# Fitting an antibody Fv to a Rahnella phage tail termination protein

The target is a phage tail termination protein from Rahnella, possibly only one domain of it. Proteins of this family finish off the growing phage tail. The binder is an antibody Fv, a VH and VL pair, numbered sequentially along each chain as shown.

Target sequence: MTPSMHERFKQWITESGLIAGYKLQMYQWRQLTADKGTQRYAVIQPNGGTPVRNDLGSEFYILLMIVAGQNDVEQPALDAQAIINFTQANPFDDCLGYIENMDATPTPVFTEENRMVLRLQFRIVYGE

Starting design, VH and VL: VH: EVQLQQSGPVLVKPGASVKISCKASGYSSTFSYIHWVRQSNGKSLEWIGRILIVLGSASYKHNFKDKASLTVDKSSSTAYMELHSLTSEDSAVYYCARSSSYYWGQGTTLTVSS VL: QAVVTQESALTTSPGETVTLTCRSSTGAVDDSHYPNWVQEKPDHLFTGLIAGTDIRAPGVPARFSGSLIGDKAALTITGAQTEDEAIYFCALEYKDTAVFGGGTKLTVL

Folding the sequences together gives this model.
């Protein structure tokens, strides 16, 4: 069975090593019971797409949410920028296809507990 | 295909500095992280540090902060580790490894001898 | 400083299933530690097997799998083969640094 696009994105981002130190989650952010406020999260959300076509690939949209620890800003911001730069430098992957980041610089939002959240949007074109 | 090519073996005297290179070949893409690790004379692996090639930012294990300096040349996809104030205890085989540690260089033997 | 502990040696037989473990002195191991598994064969030949707990490197046989078991990271070889005789290192990441375990010598008899 062919893995879904969000499973392929999970493979791709994990192999990059750029989310080391982040708890990977699918679909929605859930704070772990053991998290005392310092845990970082990387959340992968499928965000739509188009069906497969003959001579054209399918489009898939992925939202990657970087959720920092409380009062934890500098390193997660650097990590988010590194992911953007990595995507720009490596726009083609044998498993994922073509990938591009849709935003140049994400606008941070903050939770009630003062966790920074950065949302990175990706467009993926896969033809098979 | 990804290959990491390291510079050749080095013999130096105590107190010297040395710069070891790690060049990606076989593709044009930029690596994410390059990790540096050493293995002394049949001992376990010691992680020295890593550098993020696209930003040039580096992190070091505490005991190597004054020993090692990591840099990159983005245009040639080459990472460098400079080792300072060498002693005989720094004699080891030094490895670079690509992100996730999937791909390893062939190693660079450093011998520090008075 | 974190200490990463592995079994020093394990012995198995061809066709058997063996599990190697990787423990952290700081507490339970989870995905945020980004567990990596690396195989060392003679002449210092290092090959990465598993990253991010359970993601196999390209070309690594399916008999190698990674997981979290209890408070530890684990590497399981299902149906060990004689060529799997090697030293296996795990590495755990702690924010921006990493620590290797002492390695497990796997003997396949």
């Amino acid at each position: 069975m062919t893995p879904s696009m969000h499973e392929r994105f999970k493979q791709w981002i994990t192999e990059s090593g750029l989310i080391a130190g982040y708890k990977l989650q699918m679909y929605q952010w859930r704070q772990l019971t053991a998290d005392k406020g310092t845990q970082r999260y990387a959340v992968i959300q499928p965000n739509g797409g188009t069906p497969v076509r003959n001579d054209l690939g399918s489009e898939f949209y992925i939202l990657l949410m970087i959720v920092a620890g409380q009062n934890d800003v500098e390193q997660p911001a650097l990590d988010a920028q590194a992911i953007i730069n990595f995507t720009q430098a490596n726009p083609f992957d044998d498993c994922l296809g073509y990938i591009e980041n849709m935003d140049a610089t994400p606008t941070p939002v903050f939770t009630e507990e003062n966790r920074m959240v950065l949302r990175l949007q990706f467009r993926i074109v896969y033809g098979e | 295909e990804v290959q990491l090519q390291q510079s050749g073996p080095v013999l130096v005297k105590p107190g010297a500095s040395v710069k070891i290179s790690c060049k990606a070949s076989g593709y044009s893409s930029t690596f994410s992280y390059i990790h540096w690790v050493r293995q002394s004379n049949g001992k376990s692996l010691e992680w020295i540090g890593r550098i993020l090639i696209v930003l040039g930012s580096a992190s070091y294990k505490h005991n190597f902060k004054d020993k090692a300096s990591l840099t990159v040349d983005k245009s040639s996809s080459t990472a460098y580790m400079e080792l300072h104030s060498l002693t005989s205890e720094d004699s080891a085989v030094y490895y670079c490894a690509r992100s996730s540690s999937y791909y390893w260089g062939q190693g660079t033997t450093l011998t520090v001898s008075s | 400083q974190a200490v990463v502990t592995q079994e020093s040696a394990l012995t198995t037989s061809p066709g058997e299933t063996v599990t190697l473990t990787c423990r952290s002195s700081t507490g339970a191991v989870d995905d945020s530690h980004y567990p990596n598994w690396v195989q060392e064969k003679p002449d210092h030949l290092f090959t990465g097997l598993i990253a991010g707990t359970d993601i196999r490197a390209p070309g690594v046989p399916a008999r190698f799998s990674g997981s979290l078991i209890g408070d530890k990271a684990a590497l399981t070889i299902t149906g060990a083969q004689t060529e799997d005789e090697a030293i296996y290192f795990c590495a755990l990441e702690y924010k921006d640094t990493a620590v290797f375990g002492g390695g497990t010598k796997l003997t396949v008899l």

None of what follows has been tested at the bench: structures and outcomes alike are computed predictions. The starting design had no well-defined placement on the target. Its side chains therefore could not be assigned trustworthy contacts, and the first mutations have to be read with that in mind. Each trial was compared with the baseline, meaning the best design so far.

## VL S32T

S32 sits in CDR-L1. Threonine keeps the hydroxyl and adds a methyl group, so this was a small change in bulk. What the serine touched in the baseline could not be said, because the placement was unsettled.

The mutation was computed to be unfavorable, and S32 stayed. The variant had no reliable placement either, so the contacts offer no explanation.

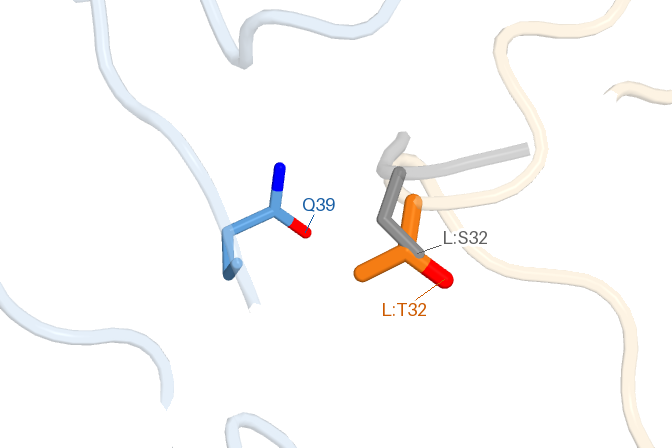
VL S32T, with the old side chain in gray, the new one in orange and target residue Q39 in blue; the old binder is laid onto the new pose. The close-ups each come from a single predicted structure, whose polar contacts are dashed; only those that persist from model to model count as bonds in the text.

## VH S100D

S100 lies in CDR-H3, the loop that often reaches deepest into an antibody's target. Aspartate replaced a small, neutral side chain with a negatively charged one. Again, the serine had no dependable contacts to describe.

This too was predicted to be unfavorable, and the baseline kept its serine. With no settled placement before or after, blaming the new charge would be guesswork.

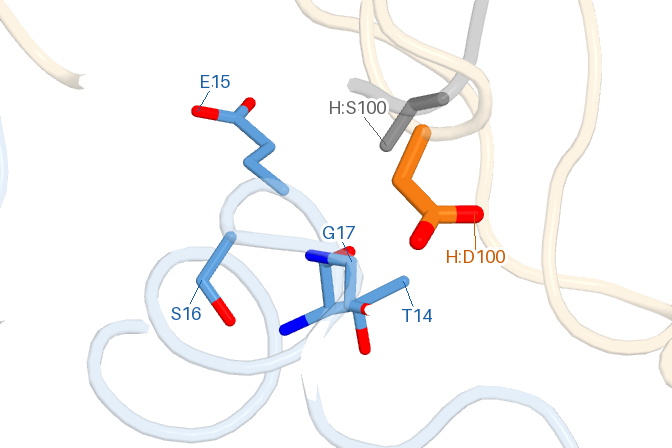
Close-up of VH S100D with target residues T14, E15, S16 and G17.

## VH Y33I

Y33 is in CDR-H1. Isoleucine removes both the aromatic ring and the hydroxyl, leaving a smaller, purely greasy side chain. The tyrosine's partners at this stage were unknown.

The computed effect was unfavorable, so Y33 was retained. The variant's contacts were as poorly defined as the baseline's and do not account for the result.

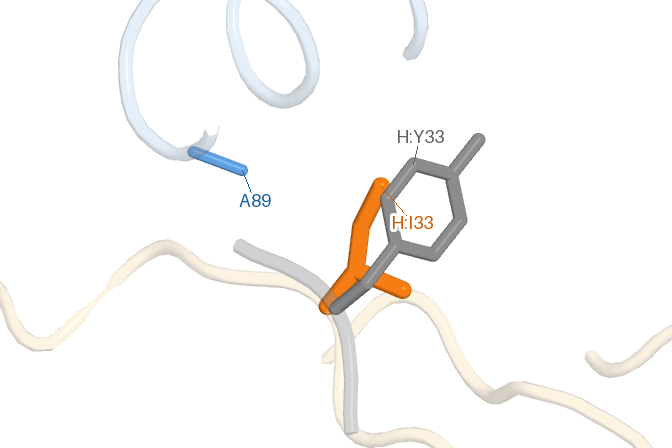
Close-up of VH Y33I with target residue A89, the old binder laid onto the new pose.

## VH T30F with VL Y34F and D96L

Three mutations came together here. T30F put an aromatic ring in CDR-H1, Y34F stripped a hydroxyl from CDR-L1, and D96L exchanged a negative charge in CDR-L3 for a greasy side chain. None of the three original residues had contacts that could be trusted.

Together they were computed to be unfavorable, and none was carried forward. The trial cannot say which mutation did the harm, or whether one of them helped and was outweighed.

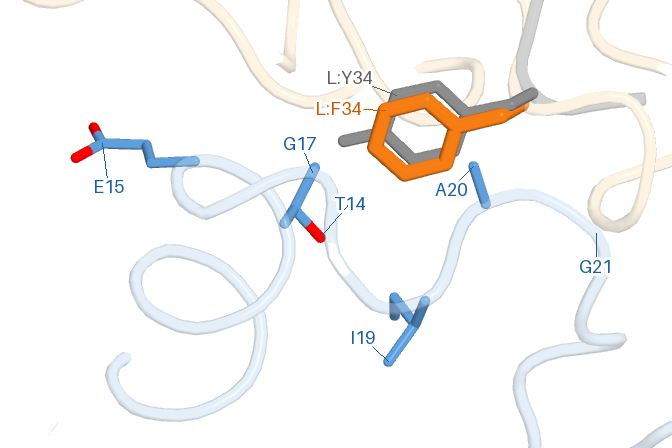
Close-up of VL Y34F, one of the three mutations, with target residues T14, E15, G17, I19, A20 and G21.

## VH Y102F

Y102 is in CDR-H3. Phenylalanine keeps the ring and loses only the hydroxyl, which makes this a clean test of that one polar group. Whether the hydroxyl had a partner in this baseline was not known.

The prediction was essentially neutral, and the tyrosine stayed. In a design without a settled placement, such a result says little about what the hydroxyl could do in a better-defined interface.

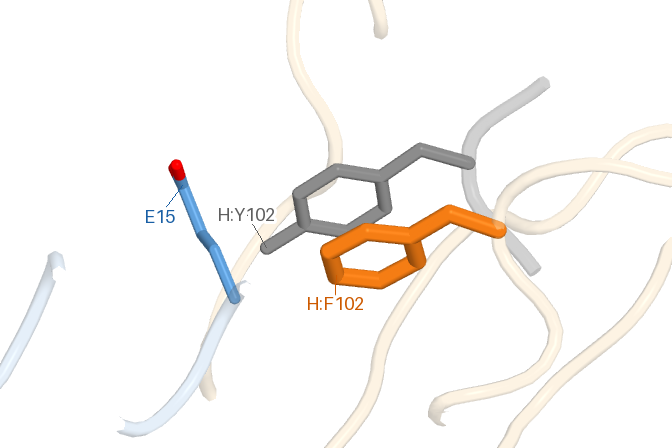
Close-up of VH Y102F with target residue E15.

## VL K95R

K95 belongs to CDR-L3. Arginine preserves the positive charge but carries it on a broader group that can form more hydrogen bonds. The lysine's contacts were undefined.

This mutation was computed to be favorable, and R95 joined the baseline. The design now had a placement with readable contacts: R95 formed a salt bridge with the target's D72, although it also lay near R40, which carries the same charge. The pairing with D72 probably outweighed that repulsion, but without the lysine's contacts the comparison is incomplete.

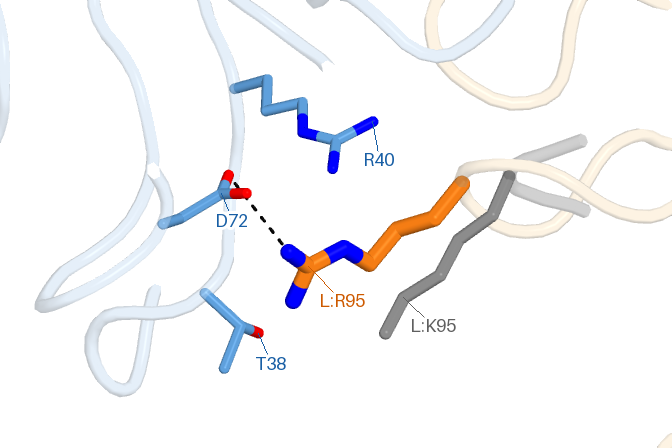
Close-up of VL K95R with target residues T38, R40 and D72.

## VL E93I

E93, also in CDR-L3, rested against A20 in a loop of the target. Isoleucine replaced its charged side chain with a branched, greasy one.

The predicted gain was large, and I93 was carried forward. The new side chain still sat against A20, and VL D31 gained contacts with K23 and L24, including a hydrogen bond to the backbone of L24. A likely reason is that a nonpolar side chain suits alanine better than a charged one does.

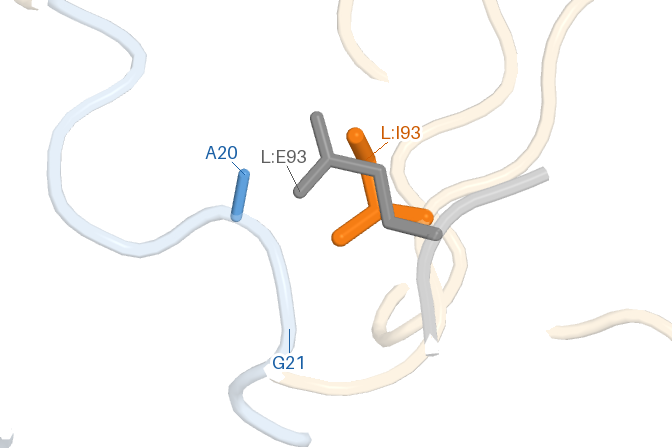
Close-up of VL E93I with target residues A20 and G21.

## VH R98Y with VL D30Q and I55H

This trial also combined three mutations. In CDR-H3, R98 had no lasting contact with the target before R98Y. In CDR-L1, D30 formed a salt bridge with K23, and D30Q removed its charge. In CDR-L2, I55 packed against Q11, T14 and E15 on a target helix, and I55H made that position more polar.

The combination was computed to be strongly unfavorable, and all three original residues stayed. The variant lost its reliable placement. Losing the D30 salt bridge may have contributed, but the three effects cannot be separated.

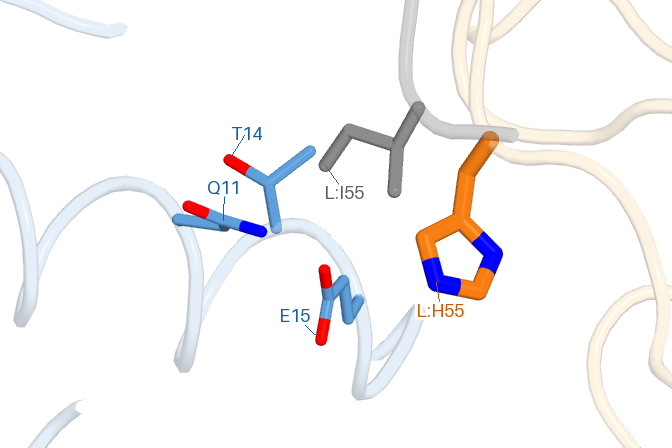
Close-up of VL I55H, one of the three mutations, with target residues Q11, T14 and E15.

## VL D31V

In the baseline, D31 of CDR-L1 was well occupied. It made a salt bridge with K23, hydrogen-bonded to the backbone of L24, and packed against both residues. Valine can offer only greasy contact.

D31V was predicted to be heavily unfavorable, and D31 was kept. The placement fell apart, leaving no dependable contacts for V31. The natural inference is that valine could replace neither the charge pairing nor the hydrogen bond.

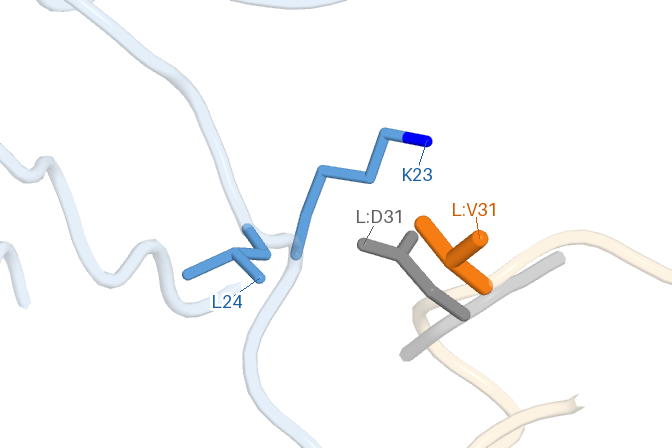
Close-up of VL D31V with target residues K23 and L24, the variant laid onto the earlier design's pose.

## VH F31L and V54D with VL I55Y

Three positions changed at once. F31 in CDR-H1 packed against N85, F86 and A89. V54 in CDR-H2 made only slight contact with N85. I55 in CDR-L2 packed against Q11, T14 and E15. The mutations gave a smaller greasy side chain, a charged one and an aromatic one, respectively.

As a set they were computed to be favorable, and all three entered the baseline. L31 kept F86 and A89 but let go of N85, while D54 hydrogen-bonded to N85. Y55 covered the same three residues as the isoleucine had. Elsewhere, VH S32 gained a hydrogen bond to the backbone of S16 and VH Y102 gained one to E15, while VL D31 lost its packing on L24. D54 plausibly helped by giving polar N85 a polar partner, but the gain belongs to the set.

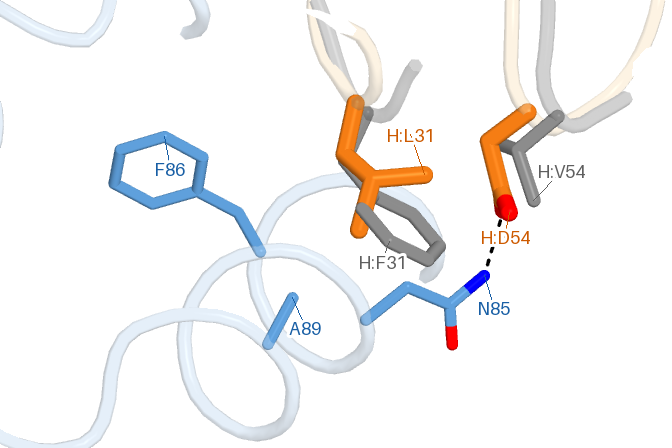
Close-up of VH F31L and V54D with target residues N85, F86 and A89.

## VL I93K

I93 packed against A20. Lysine put a long, positively charged side chain in its place.

The result was computed to be strongly unfavorable, and the isoleucine stayed. K93 had no trustworthy placement. Read alongside E93I, this suggests that the spot beside A20 disfavors charge of either sign.

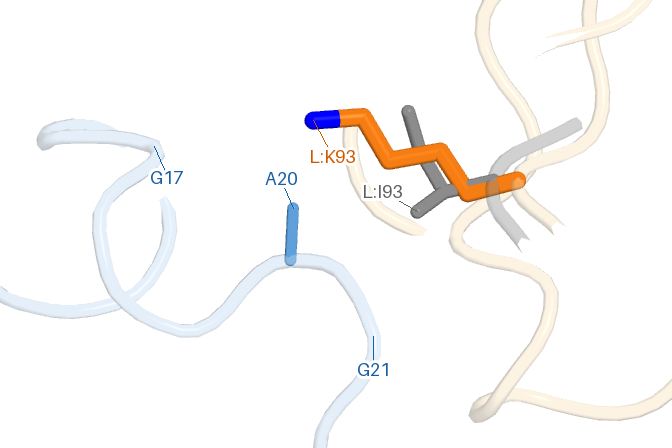
Close-up of VL I93K with target residues G17, A20 and G21, the variant laid onto the earlier design's pose.

## VL Y55E

Y55 packed against Q11, T14 and E15. Glutamate swapped its aromatic ring for a negative charge.

A large unfavorable effect was predicted, and Y55 remained. E55 still packed against Q11 and T14 but now lay close to E15, which has the same charge. VH T30 gained contact with A89 and VH S32 with L18, while VH L31 lost F86 and A89 and VH L55 lost L78. Repulsion between the two glutamates is the likeliest cause.

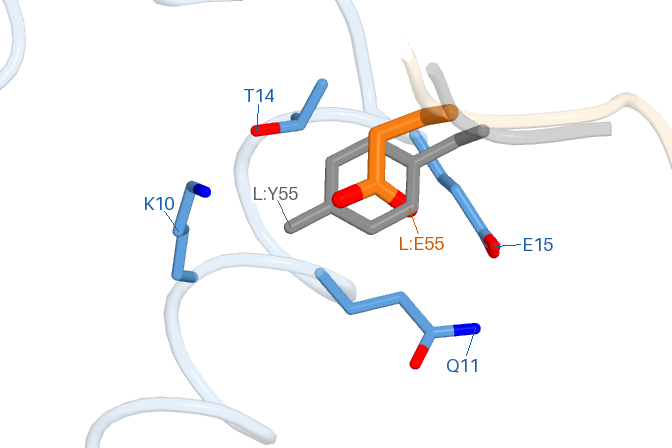
Close-up of VL Y55E with target residues K10, Q11, T14 and E15.

## VH Y33R

By now the contacts of Y33 were readable: it packed against L18 and hydrogen-bonded to Q75 and D79. Arginine brought a positive charge within reach of acidic D79.

Even so, the mutation was computed to be unfavorable, and Y33 was kept. R33 did form a salt bridge with D79, hydrogen-bonded to the backbone of G17 and L18, and still packed against L18. However, VH L31 lost its packing on F86 and A89, which may explain why the new charge pair did not pay off.

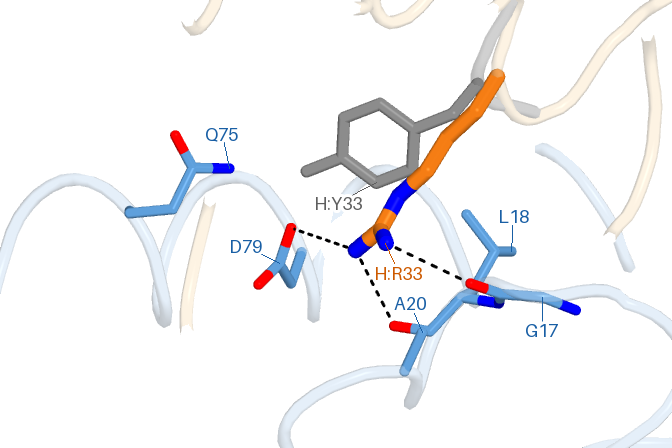
Close-up of VH Y33R with target residues G17, L18, A20, Q75 and D79.

## VH Y102F, on the newer baseline

The same mutation was now tried where Y102 had a defined role, hydrogen-bonding to E15 and packing against it. Phenylalanine again removed only the hydroxyl.

This time the predicted effect was strongly unfavorable, and the tyrosine stayed. F102 held no lasting contact with the target, and on VL, D30 lost its salt bridge with K23 and D31 its hydrogen bond to the backbone of L24. The missing hydroxyl, and with it the bond to E15, is the probable root.

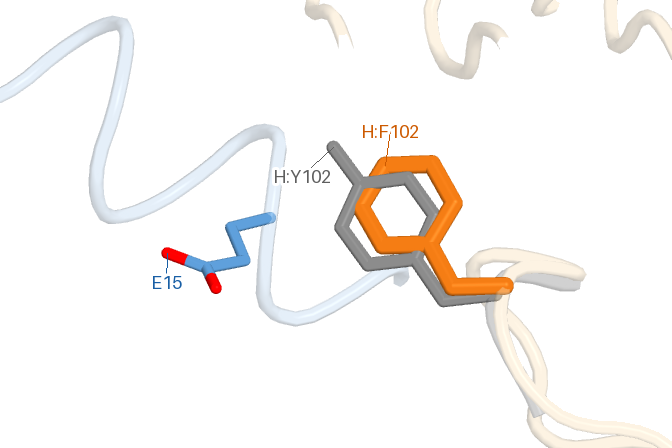
Close-up of VH Y102F on the newer baseline, with target residue E15.

## VH S99G

S99 in CDR-H3 hydrogen-bonded to the backbone of S16 and packed against G17. Glycine has no side chain to do either.

Nevertheless, the change was computed to be about neutral, and the baseline kept S99. G99 only grazed G17, and VH L31 lost its contact with F86. The lost contacts would suggest a penalty, so they do not explain this outcome.

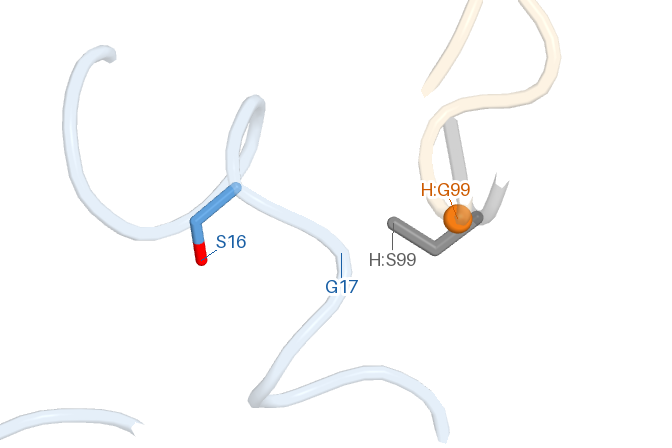
Close-up of VH S99G with target residues S16 and G17.

## VH Y102D

Y102 was still bonded to E15 and packed against it. Aspartate is smaller, has no ring and is negatively charged, like E15 itself.

The mutation was predicted to be unfavorable, and Y102 stayed. D102 made no lasting contact with the target. As with phenylalanine, the simplest reading is that the tyrosine's interaction with E15 was lost.

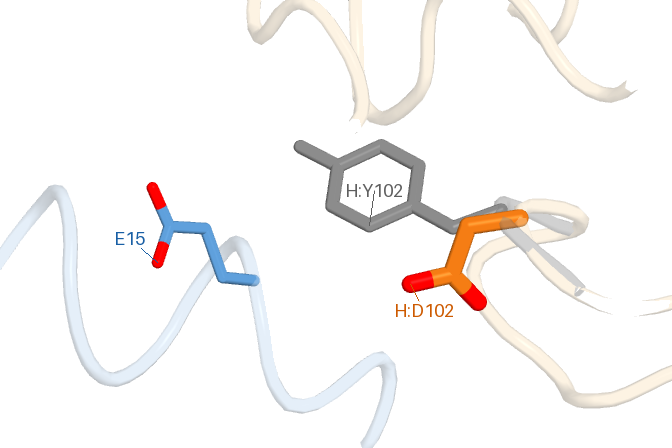
Close-up of VH Y102D with target residue E15.

## The final design

The best design was the baseline that already carried VL K95R and E93I, followed by VH F31L and V54D with VL I55Y. It was computed to be far more favorable than the start, with a well-defined interface.

Final design, VH and VL: VH: EVQLQQSGPVLVKPGASVKISCKASGYSSTLSYIHWVRQSNGKSLEWIGRILIDLGSASYKHNFKDKASLTVDKSSSTAYMELHSLTSEDSAVYYCARSSSYYWGQGTTLTVSS VL: QAVVTQESALTTSPGETVTLTCRSSTGAVDDSHYPNWVQEKPDHLFTGLIAGTDYRAPGVPARFSGSLIGDKAALTITGAQTEDEAIYFCALIYRDTAVFGGGTKLTVL

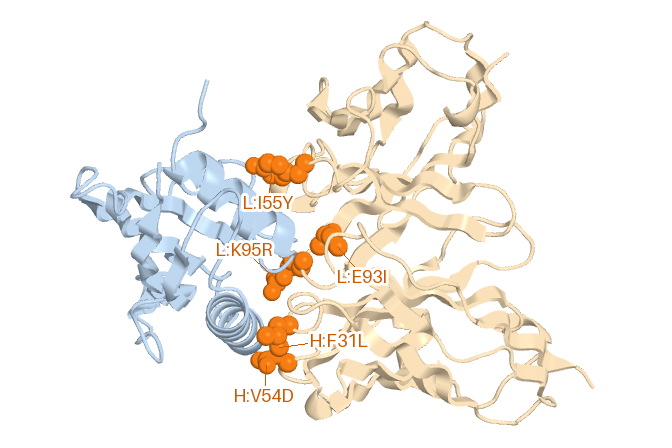
The whole final complex, with the target in pale blue, the binder in pale orange and the side chains that differ from the start as orange spheres.

## What this target wants from a binder

The predictions favor matching each patch of the target with its own chemistry. Beside A20, VL position 93 wants a greasy side chain: isoleucine was preferred to both glutamate and lysine. Near K23 and L24, VL position 31 wants an acid that can also hydrogen-bond, and valine failed there. D30 also pairs with K23, but its replacement was tested only in company.

Against the helix bearing Q11, T14 and E15, VL position 55 favors tyrosine over glutamate; a second acid facing E15 is best avoided. Tyrosine's advantage over isoleucine is less certain, since that swap came with two others. VH Y102 also serves E15, and once the interface was defined, neither phenylalanine nor aspartate could stand in for it.

VH Y33 is best left as tyrosine, touching L18, Q75 and D79, since even an arginine that paired with D79 was unfavorable. Nearby, leucine at VH 31 against F86 and A89 and aspartate at VH 54 beside N85 look suitable, though neither was tested alone. At VL 95, arginine is favored over lysine and pairs with D72. VH S99 appears more tolerant, as glycine there was about neutral.

The broader caution is to avoid trading away an established polar contact for grease, or adding a charge without checking its neighbors. A mutation should also be judged in its context: Y102F looked harmless before the interface was defined and costly afterward.